# Side-chain swaps in an antibody against gas vesicle protein F

The target is gas vesicle protein F (GvpF) from Haloferax mediterranei: MSDNLYTYGVIEQEDIELEIDGVAGAERVYTVDYRTLSAVVSDIDTTDPERTDEDVQVHNTVLQHVLEYDGGRTVVPMSFGMAFKNGRTLKGVMRGARRALRSALNDIEGTVELGVKIITSSEGGVSHDAIRADIGDRLSELSINETENDLFSDRLVVNKSYLVARDRRDDFDAAIDTIEEEYGDELTVQYTGPWAPYNFVDIHIGADQQRGR

The starting binder is an antibody Fv: VH: EVQLVESGGGLVKPGGSLRLSCAASGFTFSSYAMSWVRQTPEKRLEWVATISSGGSYTYFPDSVQGRFTISRDNAKNSLYLQMNSLRAEDTAVYYCARQTYYDFWSGYRAFDIWGQGTTVTVSS VL: DIVMTQTPLSLSVTPGQPASISCKSSQRLYHNYGENYLYWYLQKPGQSPQLLIYYVSKRFSGVPDRFSGSGSGTDFTLKISRVEAEDVGVYYCMQGTHRPYTFGGGTKVEIK

Folding the sequences together gives this model.
Amino acid sequence: MSDNLYTYGVIEQEDIELEIDGVAGAERVYTVDYRTLSAVVSDIDTTDPERTDEDVQVHNTVLQHVLEYDGGRTVVPMSFGMAFKNGRTLKGVMRGARRALRSALNDIEGTVELGVKIITSSEGGVSHDAIRADIGDRLSELSINETENDLFSDRLVVNKSYLVARDRRDDFDAAIDTIEEEYGDELTVQYTGPWAPYNFVDIHIGADQQRGR
Amino acid sequence: EVQLVESGGGLVKPGGSLRLSCAASGFTFSSYAMSWVRQTPEKRLEWVATISSGGSYTYFPDSVQGRFTISRDNAKNSLYLQMNSLRAEDTAVYYCARQTYYDFWSGYRAFDIWGQGTTVTVSS
Amino acid sequence: DIVMTQTPLSLSVTPGQPASISCKSSQRLYHNYGENYLYWYLQKPGQSPQLLIYYVSKRFSGVPDRFSGSGSGTDFTLKISRVEAEDVGVYYCMQGTHRPYTFGGGTKVEIK
Repeated sequence: MSDNLYTYGVIEQEDIELEIDGVAGAERVYTVDYRTLSAVVSDIDTTDPERTDEDVQVHNTVLQHVLEYDGGRTVVPMSFGMAFKNGRTLKGVMRGARRALRSALNDIEGTVELGVKIITSSEGGVSHDAIRADIGDRLSELSINETENDLFSDRLVVNKSYLVARDRRDDFDAAIDTIEEEYGDELTVQYTGPWAPYNFVDIHIGADQQRGR
Repeated sequence: EVQLVESGGGLVKPGGSLRLSCAASGFTFSSYAMSWVRQTPEKRLEWVATISSGGSYTYFPDSVQGRFTISRDNAKNSLYLQMNSLRAEDTAVYYCARQTYYDFWSGYRAFDIWGQGTTVTVSS
Repeated sequence: DIVMTQTPLSLSVTPGQPASISCKSSQRLYHNYGENYLYWYLQKPGQSPQLLIYYVSKRFSGVPDRFSGSGSGTDFTLKISRVEAEDVGVYYCMQGTHRPYTFGGGTKVEIK
């Protein structure tokens, strides 16, 4: 009924149509082209979708699926809630952001983001520095870039995002497995991804366009 | 019941030092990261320091890095801010704040409990 | 440092009328795939700041339904659907994703 489009992210121009769960109960995810770019979208009944934990998860699941679908591709992710009243409005936003979107696609070409959080079972401070150094050296060698997040608990010894080339993913996965084996019950690892590289792109679009609705 | 009470503020000359204290009660102090946030005379809020729940990790903005030290004594439910080499721009009301990150994996970073503040004035 | 810009600097509102406060960040706030560490605080006259909204839109415990937060990317909004006398004070946004954690300059809300 409505022409509204919810946007998940932007890829190199490609025709994609997937019958998967989307934000706000959408059952289809597809692409809208603008020149050499495609926006990954679903139909939606509003331009101001409610932000719920469930739909935040759906948004990320759609992006992850597109990232990996049919051999995978480079995906510039959008923040939750980017909805436009029609395809013409969406294409206008893409036109205004074309240079930034192209630059972001180039910067993250052939990469994924992997998240690593590690909690120790020990509360002693001495071994934490050694564990951090060991794990940091091993994972940084396998990545293109990394970002650190704050450590709010003394048991949380690693809280990082890694930018990893797709052809190094298996090596990175194996490194995580080896770390888990070597440390056993001394560590609990949360390993997440692959994700579109949210922490490695700097895109400011959509907010100004949404105010015009 | 949940309370944070700051003390140790006062008047100090530029280049001087002060030590602020924060007494916590009504919650399990050792389960929370703690922060200091200050409010300038112009009413701007500025984050000053954070310390992890066990005290092993500390974080500061560049404006106070190297001059301020944050510490805690979990046995005494107490948080401290040692301020050295004080400057006029350090004049503010200093709040002790509890920083929520109760879920290790998702991590809140909000300041959900604030003390009433203690005033530091740095003046010749 | 991420600069958080609030507009307007002050509001004078007739009781029962809506109010809207804008907060813009100088760069996209990092998020855990849909999470923005963007918060709103209210400092009532003579009091310490208190948490109102966390994660852009979630109301903290005890916060009335007339408060709502929204936004994404760099542009965030706090709305009060019907301002009451107890809502008077200074409202601050804050980002908690990137050190240093930074606050907006504040928006003073007064009753006409």

The site combines a target loop running from Asp150 to Leu156, strands bearing Lys117, Asn149 and Asn159, and a patch around Arg51, Asn60 and Tyr198. Binder residues are marked heavy or light and numbered sequentially along each chain. All structures and verdicts on binding here are computed, with none measured. The starting antibody cannot be placed reliably on the target.

## The heavy-chain loops and their light-chain neighbours

Variant 1. With no dependable contacts to start from, what follows from heavy Ser53→His in CDR-H2, heavy Phe104→Tyr in CDR-H3 and light Ser57→Glu in CDR-L2?

Result: The variant ranks lower, and the starting design stays. Its placement is also uncertain, so contacts cannot explain the drop.

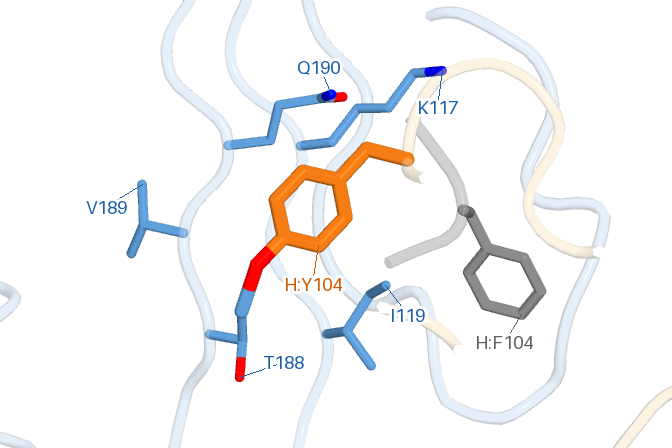
Heavy Phe104→Tyr near target Lys117, Ile119 and Gln190, with the old binder laid onto the new pose, the old side chain gray, the new one orange and target residues blue. Only one of the repeated predictions is pictured each time, with dashes for its possible hydrogen bonds; only those that persist from model to model count as bonds in the text.

Variant 2. From the same unsettled start, what about heavy Ser31→Lys in CDR-H1, heavy Gln99→His, Tyr101→Thr and Gly107→Asp in CDR-H3, and light Tyr39→Asn in CDR-L1?

Result: This is a far better predicted binder and becomes the best design so far. Heavy His99 and Asp107 both rest against target Phe152, while the other new residues make no lasting contact. Enclosing that aromatic ring may help settle the complex, but no single swap can take the credit.

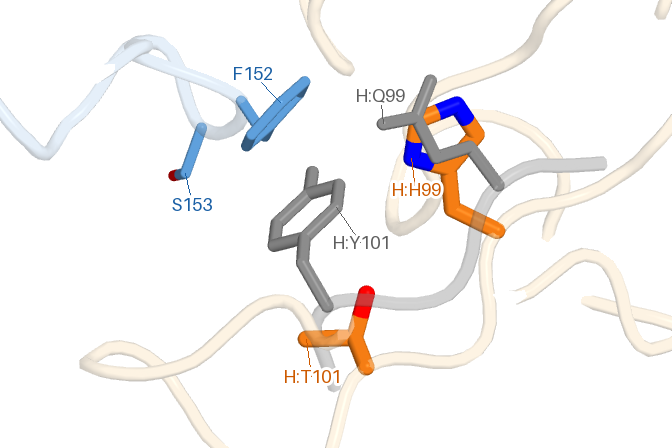
Heavy Tyr101→Thr and Gln99→His, with target Phe152 and Ser153.

## CDR-L1 and the surrounding loops

Variant 3. Light Tyr30 lies against target Tyr198 and hydrogen-bonds to the backbone there and at Val201; heavy Arg98 has no regular target partner. How do light Tyr30→Trp and heavy Arg98→Lys fare?

Result: The ranking is about the same, and neither swap is kept. The tryptophan spreads over target His59, Ser79, Phe80 and Tyr198, and light Asn32 gains a hydrogen bond to target Asn199. These gains may simply offset the tyrosine's lost bonds.

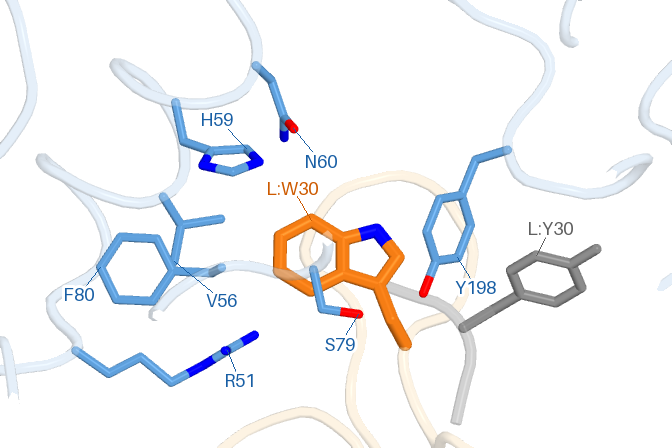
Light Tyr30→Trp, with target His59, Ser79, Phe80 and Tyr198.

Variant 4. Light Asn32 grazes target Ser161 and Asn199, while heavy Thr101, Tyr108 and Ile113 in CDR-H3 lack stable contacts. What comes of light Asn32→Gln with heavy Thr101→Tyr, Tyr108→His and Ile113→Val?

Result: The set is predicted to boost binding and is carried forward. Heavy His108 meets target Phe152, heavy Tyr101 and Val113 remain unengaged, and light Gln32 brushes a wider patch including target Lys117 and Asn149. Extra packing around Phe152 is a possible cause, though it is not isolated.

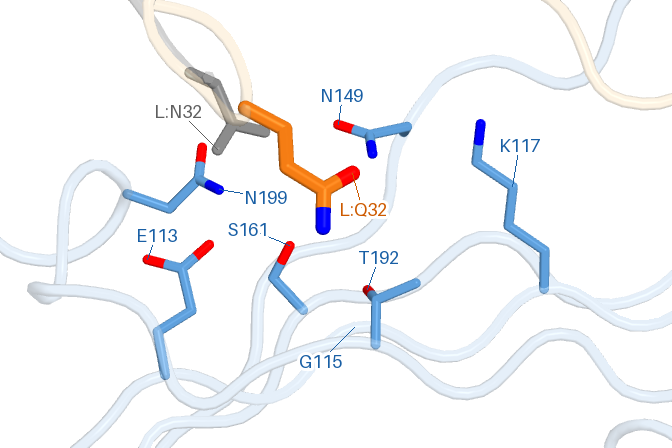
Light Asn32→Gln, with target Lys117, Asn149, Ser161 and Asn199.

Variant 5. Light Gln32 has only those faint contacts, and neither heavy Ser106 in CDR-H3 nor light Phe60 in CDR-L2 holds the target. What do light Gln32→Asn, light Phe60→Ala and heavy Ser106→Lys do?

Result: Predicted binding hardly moves, so variant 4 stays. None of the new residues engages the target steadily. CDR-H2 gains packing at target Ser153 and Asp154, while the light chain loses contacts with target Arg51 and Phe80, perhaps an even trade.

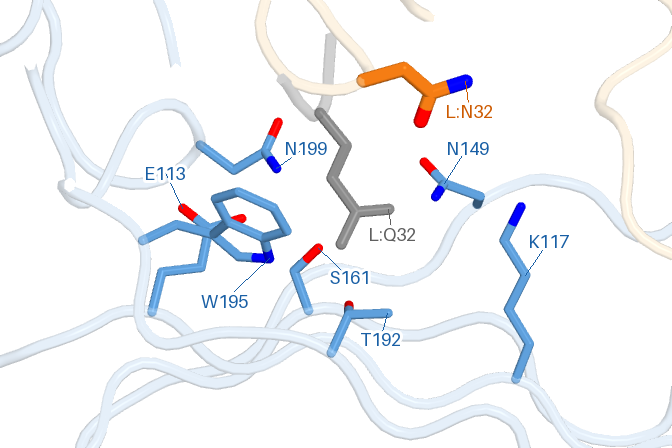
Light Gln32→Asn, with target Asn149, Ser161, Trp195 and Asn199.

Variant 6. Light Asn36 in CDR-L1 just reaches target Arg51. What happens when light Asn36→Asp joins light Phe60→Ala, at a position without steady contact?

Result: It ranks about level and is set aside. Light Asp36 forms a salt bridge with target Arg51, and light Arg28 and Gln32 gain hydrogen bonds, but heavy Thr50 loses its packing against target Phe152. A complementary charge pair need not improve the whole interface.

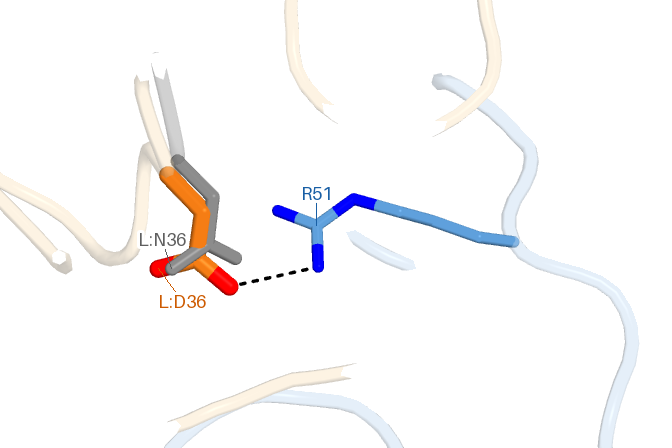
Light Asn36→Asp, with target Arg51.

Variant 7. Heavy Ser35 in CDR-H1 has no lasting contact, and light Gln32 only skims the target. How do heavy Ser35→His and light Gln32→Asn compare?

Result: The variant is expected to bind about equally well, and variant 4 stands. Heavy His35 grazes target Phe152, and light Asn32 hydrogen-bonds to target Ser161 and Asn199. Heavy Trp105, however, loses its hold on target Lys117, which may cancel the gains.

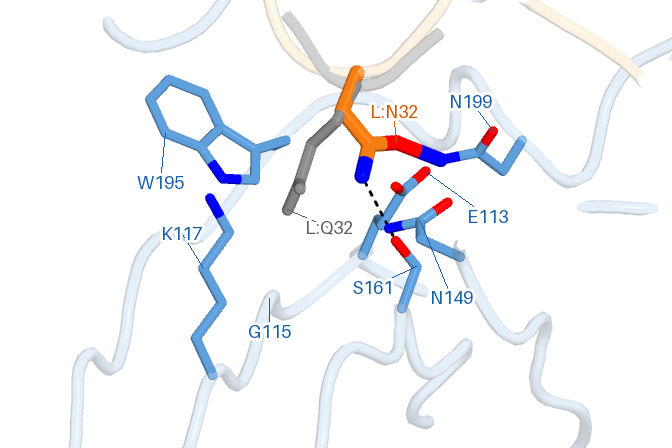
Light Gln32→Asn, with target Lys117, Ser161 and Asn199.

Variant 8. What if light Gln32→Asn and light Phe60→Ala come alone, replacing one loosely touching residue and one unengaged residue?

Result: The rank is essentially unchanged, and the pair is not kept. Light Asn32 brushes target Asn149 and Asn199, and light Ala60 finds no partner. Neither position appears to contribute much here.

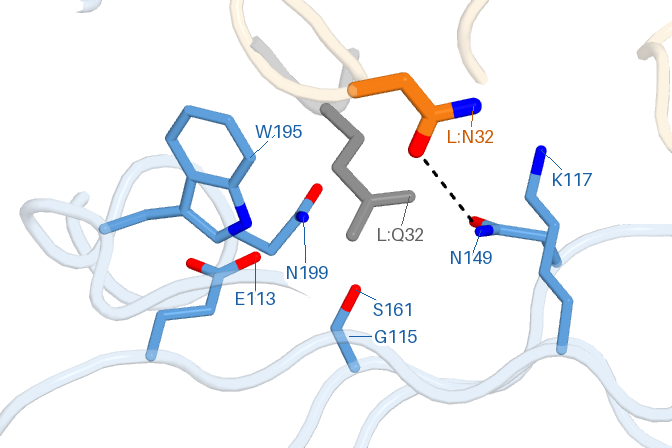
Light Gln32→Asn, with target Glu113, Asn149 and Asn199.

## CDR-H2 at the target's Phe152 loop

Variant 9. Heavy Ser53 hydrogen-bonds through its backbone to target Phe152 and Asp154, and through its hydroxyl to the Asp154 backbone. What does heavy Ser53→Lys do on its own?

Result: The swap is predicted to diminish binding and is dropped. Lysine keeps the backbone bond to target Phe152 and leans on Ser153, but loses the bonds to Asp154 and forms no salt bridge with it. Light-chain contacts with target Trp195 and Arg51 also disappear. This turn probably suits a small hydroxyl side chain, even with an acid nearby.

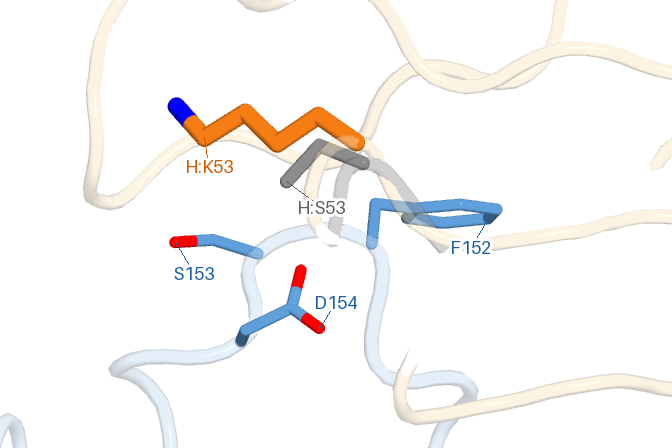
Heavy Ser53→Lys, with target Phe152, Ser153 and Asp154.

## CDR-L1 between target Arg51 and Asn199

Variant 10. Light Gln32 skims the patch around target Ser161, and light Asn36 grazes target Arg51. How do light Gln32→Asn and Asn36→Asp fare together?

Result: The pair ranks slightly higher, giving a new best design so far. Light Asp36 makes a salt bridge with target Arg51, while light Asn32 faintly touches target Ser161 and Asn199. The bridge plausibly helps, but it brought no net gain in variant 6, so any benefit seems small and dependent on context.

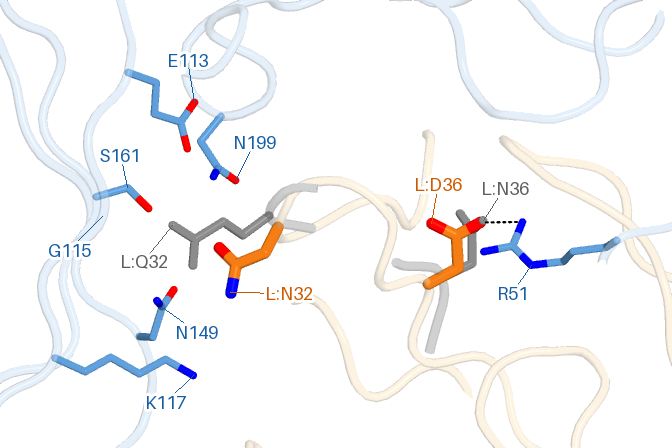
Light Gln32→Asn and Asn36→Asp, with target Arg51, Ser161 and Asn199.

Variant 11. Light Gly34 brushes target Arg51, Val56 and Asn60, light Asn32 has its faint contacts, and heavy Ser106 has no steady partner. What follows from light Gly34→Asn, light Asn32→Ser and heavy Ser106→Lys?

Result: This is a comparable predicted binder, so variant 10 stays. Of the new residues, only light Asn34 reaches the target, skimming Val56 and Asn60. Elsewhere, gains such as packing at target Leu151 may balance losses at target Tyr198 and Phe80.

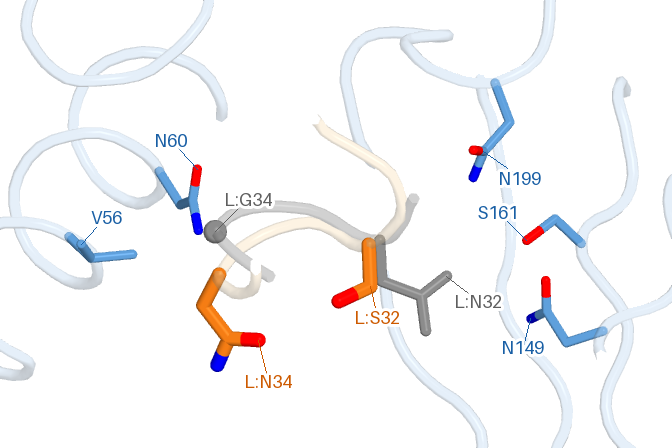
Light Gly34→Asn and Asn32→Ser, with target Val56, Asn60, Ser161 and Asn199.

Variant 12. Light Arg28 hydrogen-bonds to the backbone of target Val201, and light Gly34 makes only glancing contact. What about light Arg28→His with light Gly34→Asn?

Result: Predicted binding is much the same, and neither swap is adopted. Light His28 bonds to target Asp202, and light Asn34 hydrogen-bonds to target Arg51, His59, Asn60, Phe80 and Tyr198, while light His31 loses packing against target Asn149. The new polar bonds may only repay the cost of displacing water.

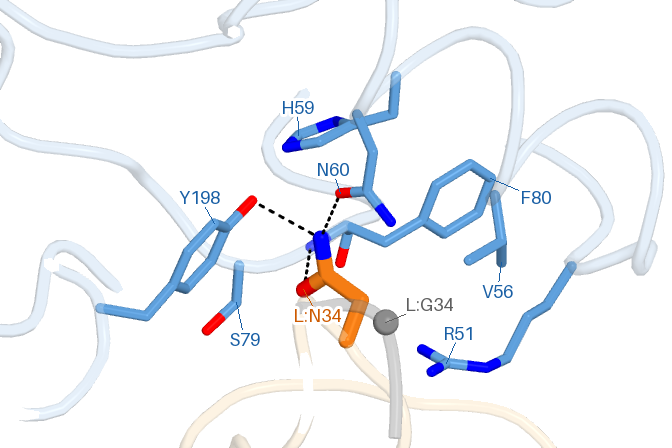
Light Gly34→Asn, with target Arg51, His59, Asn60, Phe80 and Tyr198.

## Heavy- and light-chain contacts across the site

Variant 13. Heavy Thr50 in CDR-H2 sits against target Phe152, and light Asp36 pairs with target Arg51. What is the effect of heavy Thr50→Tyr and light Asp36→Asn?

Result: The variant is expected to be a far weaker binder and is discarded. It no longer has a reliable placement. Earlier designs were placed well with light Asn36, so the likelier cause is the bulky tyrosine crowding target Phe152, although that swap is not tested alone.

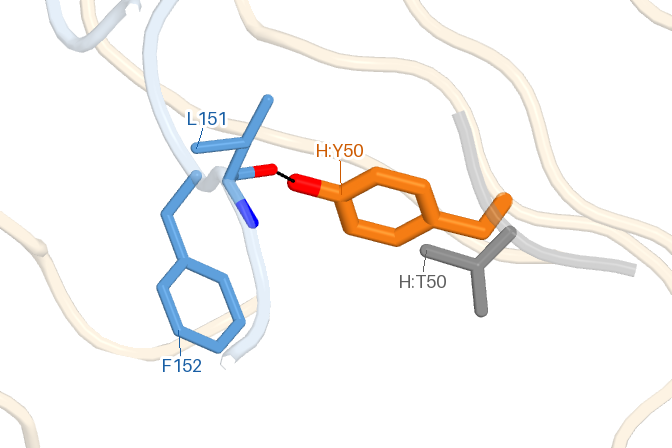
Heavy Thr50→Tyr, with target Leu151 and Phe152.

Variant 14. Heavy Asp107 now hydrogen-bonds to target Asn159, light Tyr30 rests on target Tyr198, and light Arg99 in CDR-L3 forms a salt bridge with target Asp150. How do heavy Asp107→Lys, light Tyr30→Leu and light Arg99→His fare?

Result: The variant ranks far lower and is not kept. Heavy Lys107 has no stable contact, light His99 holds target Asp150 by a hydrogen bond without the salt bridge, and light Leu30 still meets target Tyr198. Heavy Tyr102 gains packing around target Phe152, but heavy-chain bonds to target Asp154 and Lys117 are lost. The charge reversal and the missing bridge are both plausible causes.

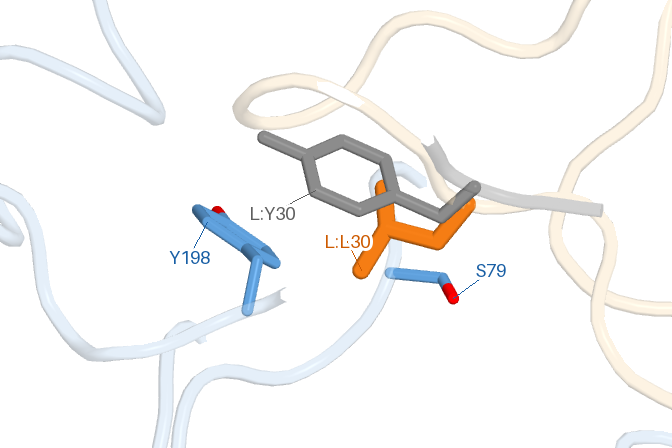
Light Tyr30→Leu, with target Ser79 and Tyr198.

## The whole interface

The best design overall is variant 10, which ranks far higher than the start and has a confidently predicted interface. It carries heavy Ser31→Lys, Gln99→His, Gly107→Asp, Tyr108→His and Ile113→Val, plus light Asn36→Asp and Tyr39→Asn.

Its sequence is: VH: EVQLVESGGGLVKPGGSLRLSCAASGFTFSKYAMSWVRQTPEKRLEWVATISSGGSYTYFPDSVQGRFTISRDNAKNSLYLQMNSLRAEDTAVYYCARHTYYDFWSDHRAFDVWGQGTTVTVSS VL: DIVMTQTPLSLSVTPGQPASISCKSSQRLYHNYGEDYLNWYLQKPGQSPQLLIYYVSKRFSGVPDRFSGSGSGTDFTLKISRVEAEDVGVYYCMQGTHRPYTFGGGTKVEIK

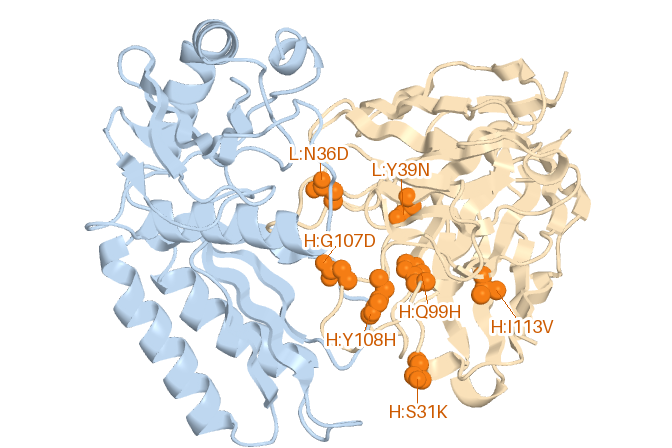
The final complex, with the target pale blue, the binder pale orange and side chains that differ from the start as orange spheres.

The predictions favor a snug pocket for target Phe152, lined by small heavy Ala33, Thr50 and Ser52 together with heavy His99 and Arg109. Beside it, the serine and glycine turn from heavy Ser52 to Ser56 hydrogen-bonds to target Asp154. Aromatic side chains cover the neighbouring surfaces: heavy Trp105 lies across target Lys117 and Ile119, and light Tyr30 and Tyr33 meet target Tyr198.

The favored polar pairings are basic light Arg99 with target Asp150, acidic heavy Asp107 with target Asn159 and, with at most a modest benefit, acidic light Asp36 with target Arg51. The predictions argue against a large side chain at heavy 53. On the evidence of combined swaps, they also disfavor bulk at heavy 50 and reversing the charge at heavy 107 while removing it at light 99. Light 32, 34 and 60 tolerate the swaps tried, and added hydrogen bonds around CDR-L1 do not by themselves make a better predicted binder.